Side-chain chemistry of a minibinder for a plasmid stabilization protein

How does a small protein grip a surface where greasy and charged groups lie side by side? That was the problem posed by our target, a plasmid stabilization protein from Bacteroidota. Its largely helical site mixed leucine, methionine and aromatic rings, which favor burial, with polar groups that need water or a partner.

The target sequence, possibly one domain of the protein: MSFQIRFEQGSLLDFQEGMKYYDSISNELAERFHADFWDTIDKIKSNPLHYQKRYRNIRIVFTENFPFGVHYFIENEMIYVLRVLHTKRFFKT

The 85-residue starting binder: MTRRVYLSADDINRVKLFTDMVMRVTDKPEDFRVLYESFAAANAPGRATTVAVPMDQYRKAIAEARIFPAIYETLTRILRKIESA

Backbone model:
């Protein structure tokens, strides 16, 4: 059984900003960031209730190779991805 | 309509990455899958090469990408290169 997943507009904008940033450095980094993000989404989809709530029912899972947290919540067996935020320096670098 | 166009390795990969993103979040991935496969079939890792661009799917991707600002900007920029080739 897999939960359905929805991406809120904020998370889609966050992800695109990350992609744009890494692509400005090199296309290889953008490709690696893309893969790392979707691997993280796959982990969430496979066991969405595994990760504990951090605040306001929001859960956070960090990408393995890049300094980003995927913020999501669960409602009615739906996963809602809200934000993809840099752990310290949000897109300033 | 298919148009064969010489594109840089970076632009080929940009189209692949952005179409892959949209395919993962859309309920109707078929046009994006065709576009992705055409650019992936170019099979020249790290090198500029000729791509068989499915123009109808490309224009549909731009229309769909209006709600994705970075994707819209990127696809539109590359379309100008495709049309000027």
């Amino acid at each position: 059984m897999s939960f359905q997943i929805r991406f809120e507009q904020g998370s889609l904008l966050d992800f695109q900003e990350g992609m744009k940033y890494y692509d400005s450095i090199s296309n290889e980094l953008a490709e690696r960031f893309h893969a790392d993000f979707w691997d993280t989404i796959d982990k969430i989809k496979s066991n969405p209730l595994h990760y504990q709530k951090r605040y306001r029912n929001i859960r956070i899972v960090f990408t393995e190779n890049f300094p980003f947290g995927v913020h999501y919540f669960i409602e009615n067996e739906m996963i809602y991805v809200l934000r993809v935020l840099h752990t310290k320096r949000f897109f300033k670098t | 309509m298919t148009r064969r166009v010489y594109l840089s390795a970076d632009d080929i990969n940009r189209v692949k990455l952005f179409t892959d993103m949209v395919m993962r979040v859309t309920d109707k991935p078929e046009d994006f899958r065709v576009l992705y496969e055409s650019f992936a079939a170019a099979n020249a890792p790290g090198r500029a090469t000729t791509v068989a661009v499915p123009m109808d799917q490309y224009r549909k991707a731009i229309a769909e990408a209006r709600i994705f600002p970075a994707i819209y900007e990127t696809l539109t920029r590359i379309l100008r290169k495709i049309e000027s080739a």

All structures and outcomes here were computed, so experiments might tell a different story. Each round made one substitution in the parent sequence, meaning the best design up to that point.

1. We begin with N13H, in the binder's first helix, where Asn13 lay against the target's Asn27 and hydrogen-bonded to it. The prediction, in summary, was a large setback. No reliable bound arrangement emerged, so I can only suggest that the bulkier ring could not reproduce the amide's hydrogen-bond geometry.

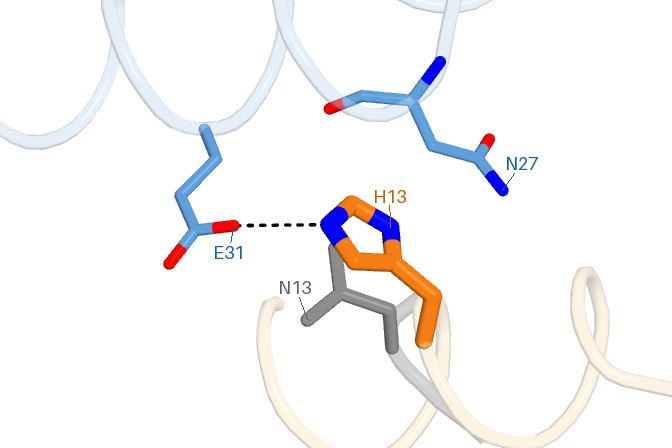
N13H near target Asn27 and Glu31, with the old side chain in gray, the new one in orange and target residues in blue. Here and below, any dashes link polar atoms that lie close in one sampled model; the text counts only contacts that most of the models share.

2. A41E changed an alanine in the binder's second helix that had no steady contact with the target. Applied to this binder, it yielded a much looser predicted complex. The glutamate found no lasting partner either, while binder Met21 lost target Leu12 and Gln16, and binder Lys16 gained a salt bridge to target Glu31. These indirect changes did not explain so large a loss.

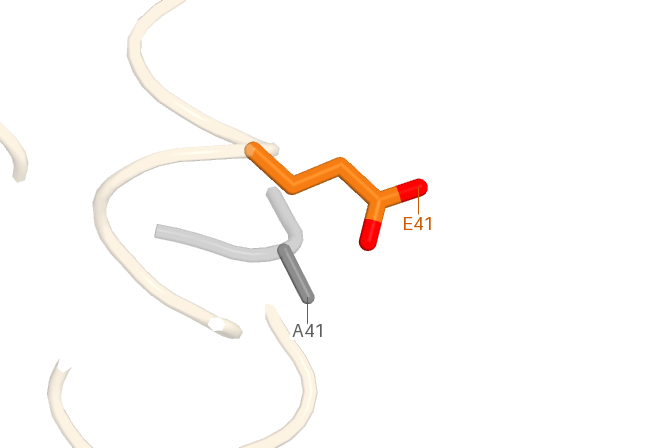
A41E, with no target residue near enough to be drawn.

3. R14N replaced the binder arginine that rested on target Asp23 and formed a salt bridge with it. The modelled interface afterward was far less stable. The binder could not be placed with confidence, probably because asparagine has neither the charge nor the reach for that pairing.

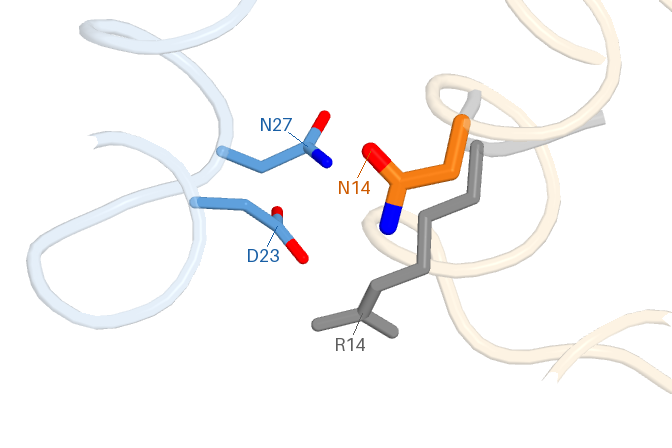
R14N laid onto the parent's pose, beside target Asp23 and Asn27.

4. L17P altered a first-helix leucine that nestled among target Met19, Ala30, Glu31 and His34, with a backbone hydrogen bond to the histidine. The computed verdict was a severe setback. There was no trustworthy complex to inspect, but proline likely both distorted the helix and removed central packing.

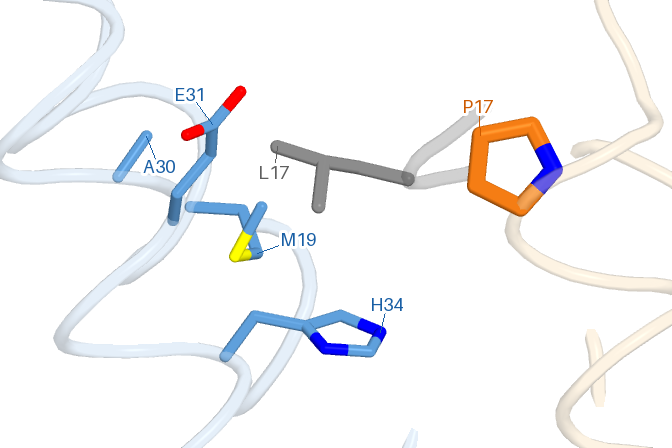
L17P among target Met19, Ala30, Glu31 and His34.

5. D10L put leucine in place of binder Asp10, which leaned on target Asn27. The result was expected to bind far more loosely. Leucine still reached Asn27, but binder Met21 lost target Leu12 and Gln16. Perhaps aspartate mattered for the binder's own structure, since acidic residues often stabilize the beginning of a helix.

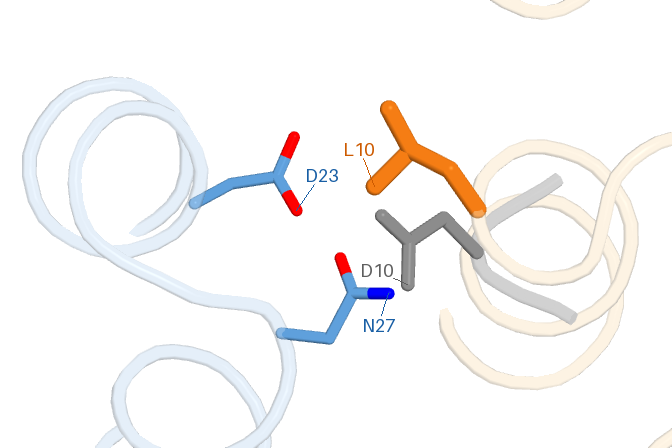
D10L beside target Asp23 and Asn27.

6. I71Y took us to the binder's fourth helix, where Ile71 touched target Gln16 and hydrogen-bonded to it through the backbone. The interface was predicted to be more stable, and this variant became the parent sequence. Tyrosine itself only grazed Gln16, but binder Phe18, Met21 and Arg24 gained contacts with target Asp23, Met19 and His34, respectively. Some interactions disappeared, including the hydrogen bond from binder Asp20 to His34. The benefit may therefore have come from a resettling of the wider interface.

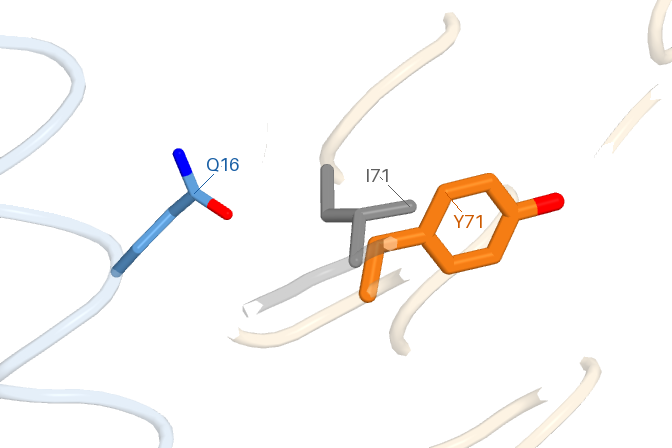
I71Y next to target Gln16.

7. D10K reversed the charge of binder Asp10, by now only lightly touching target Asn27. In short, it was a predicted setback. Lysine brushed Asn27 too, but binder Asn13 lost its hydrogen bond to that residue. As with leucine, removing the aspartate may have unsettled this end of the helix.

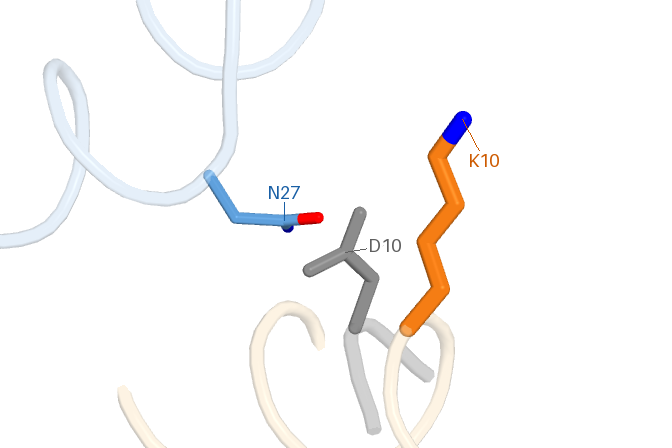
D10K next to target Asn27.

8. R14A cut binder Arg14, still salt-bridged to target Asp23, down to a methyl group. This yielded a far weaker binder in the prediction. No convincing placement was found, and together with the asparagine result, that suggested the charge pair helped to anchor the helix.

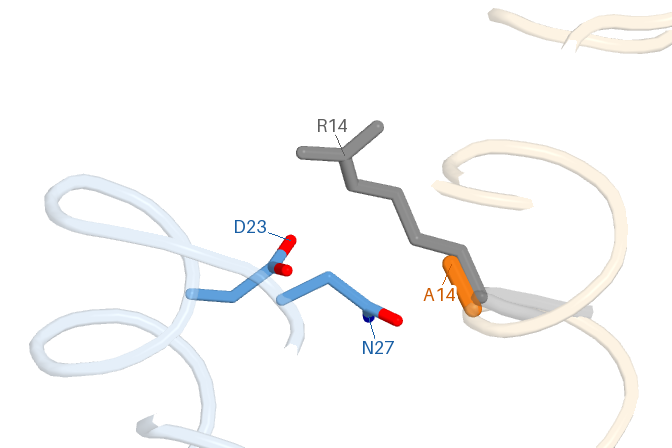
R14A superimposed on the parent's pose, with target Asp23 and Asn27.

9. L17P came up again, now in the Tyr71 parent sequence, where the leucine still met target Met19, Ala30, Glu31 and His34. The computed interface was once more much less stable. The binding geometry was uncertain, and presumably a change in another helix could not offset a proline in this one.

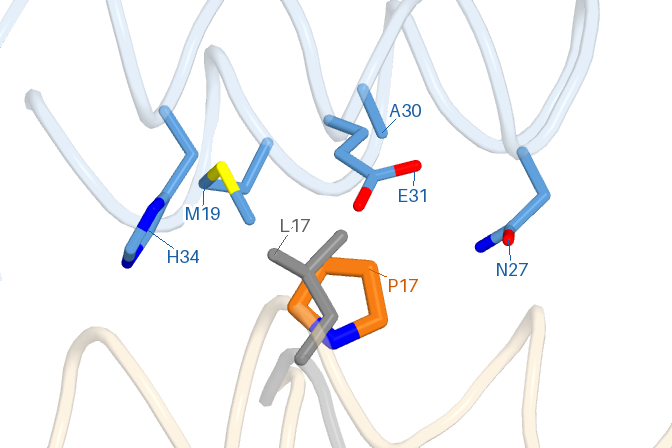
L17P overlaid on the parent's pose, amid target Met19, Asn27, Ala30, Glu31 and His34.

10. A70S added a hydroxyl to binder Ala70, which sat against target Gln16 and made a backbone hydrogen bond to it. The predicted outcome was an improvement, and Ser70 joined Tyr71 in the parent sequence. Serine made only glancing contact with target Lys20. Elsewhere, binder Lys16 paired with target Glu31, binder Asp20 regained its hydrogen bond to target His34, and binder Met21 traded target Met19 for Trp38, although binder Phe18 lost contacts. A small polar group may have suited this polar edge and let the first helix seat better.

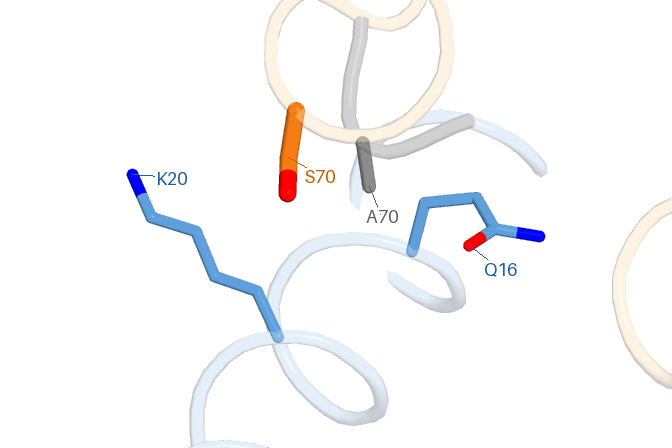
A70S near target Gln16 and Lys20.

11. L17K introduced a charge where binder Leu17 contacted target Met19, Ala30, Glu31 and His34. It produced a binder expected to hold far more loosely. No dependable complex emerged. Even with Glu31 nearby, burying an ammonium group probably cost more than a salt bridge could repay.

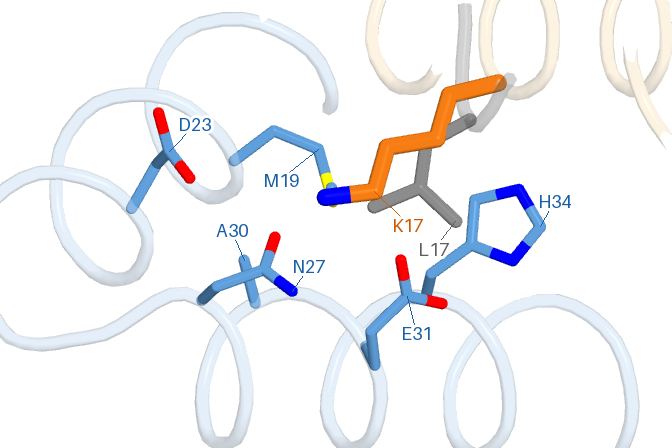
L17K with target Met19, Asp23, Asn27, Ala30, Glu31 and His34.

12. L17V offered that same target patch a shorter, still nonpolar side chain. The interface afterward was modelled as far less stable. Valine kept Glu31 and His34 but missed Met19 and Ala30. The binder shifted, and its Arg14 and Lys16 lost their salt bridges. Greasiness alone was apparently not enough without leucine's length and shape.

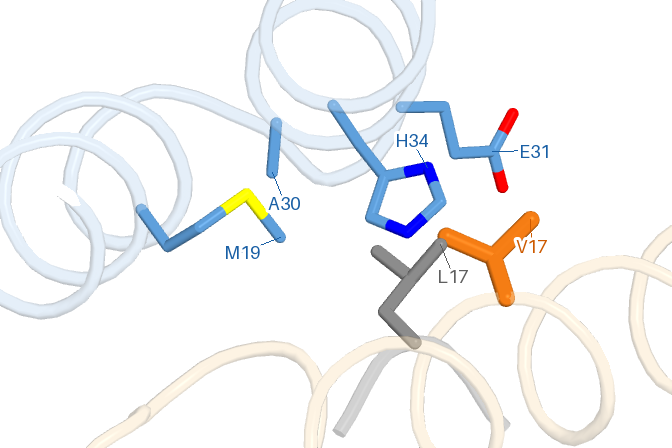
L17V among target Met19, Ala30, Glu31 and His34.

13. I67L exchanged isomers in a binder loop, where Ile67 rested against target Gln9. This was computed to be a roughly neutral change, and the parent sequence kept isoleucine. Leucine skimmed target Gln9 and Leu13, suggesting that the exact branching mattered little here.

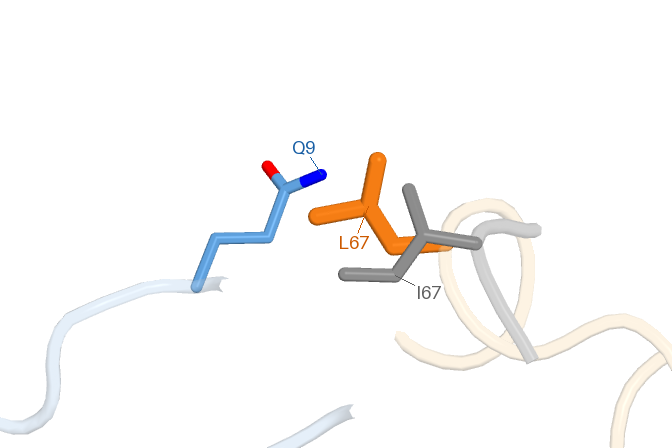
I67L beside target Gln9.

14. M21Y placed an aromatic ring where binder Met21 lay against target Phe15 and Trp38. It yielded much weaker predicted binding. The variant had no well-defined position on the target. I would infer that flexible methionine fitted against those rings in a way that rigid, hydroxyl-bearing tyrosine could not.

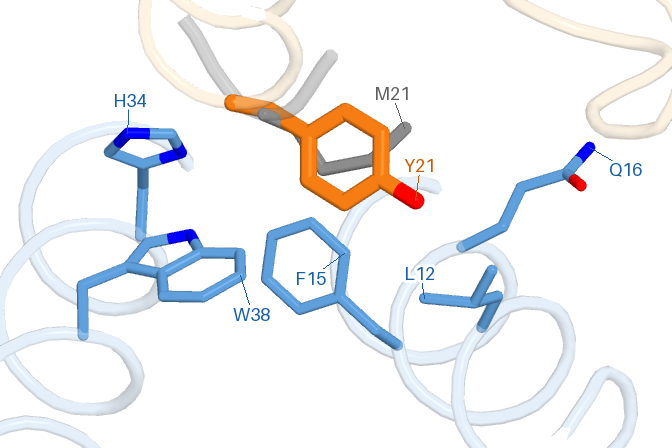
M21Y with target Leu12, Phe15, Gln16, His34 and Trp38.

15. L17N swapped binder Leu17, still seated on target Met19, Ala30, Glu31 and His34, for an amide of similar shape. The predicted interface was far less stable. Asparagine retained only Met19 and His34, and a new hydrogen bond from binder Asn13 to Glu31 evidently did not compensate. A polar group was likely a poor replacement for buried hydrocarbon.

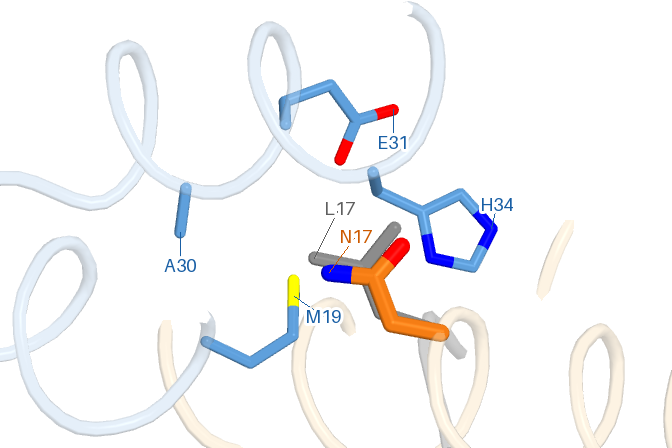
L17N among target Met19, Ala30, Glu31 and His34.

16. Y71I returned binder Tyr71, then lying against target Gln16, to isoleucine while retaining Ser70. The summary here was a predicted improvement, and the substitution was kept. Isoleucine scarcely reached Gln16, so the contacts did not explain the gain. Since tyrosine had been favored beside Ala70 and isoleucine beside Ser70, the preference seemed to depend on the neighbor.

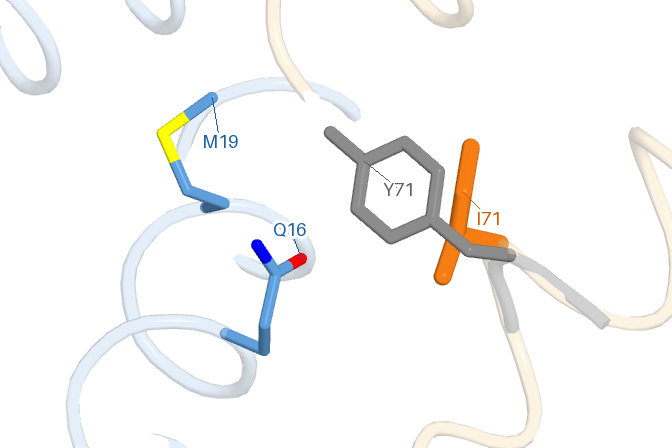
Y71I near target Gln16 and Met19.

The best design came from that last round. It differed from the start only by A70S, yet it ranked far higher in the predictions, with a confidently modelled interface.

Its sequence was: MTRRVYLSADDINRVKLFTDMVMRVTDKPEDFRVLYESFAAANAPGRATTVAVPMDQYRKAIAEARIFPSIYETLTRILRKIESA

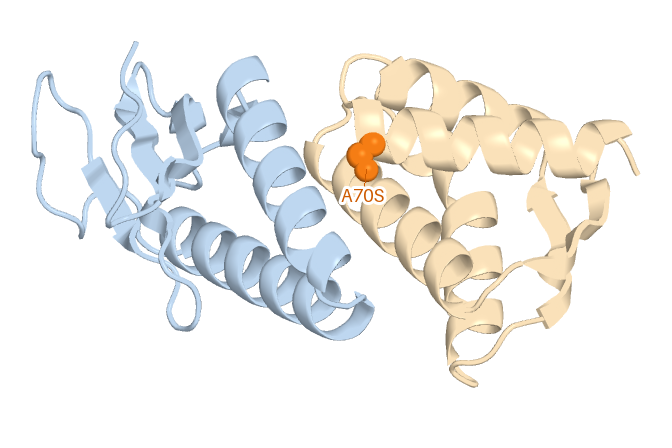
The whole final complex, with the target in pale blue, the binder in pale orange and the side chain changed by A70S as orange spheres.

So what did this target want from a binder? The predictions favored a first helix with a nonpolar center: leucine at 17 against target Met19, Glu31 and His34, and flexible methionine at 21 against target Phe15 and Trp38. Alongside these, they favored a long positive side chain at 14 for target Asp23, a small amide at 13 for target Asn27, and aspartate at 10. Binder Lys16, Asp20, Arg24, Val25 and Phe68 also contacted the target, but were never varied.

Around the fourth helix, the preferred combination was serine at 70, near target Lys20, with isoleucine at 71, while loop position 67 accepted isoleucine or leucine. The predictions argued against proline or a shorter, polar or charged residue at 17, the rings tried at 13 and 21, and removal of the original charge at 10 or 14. They also disfavored glutamate at 41, even though that position made no steady contact with the target.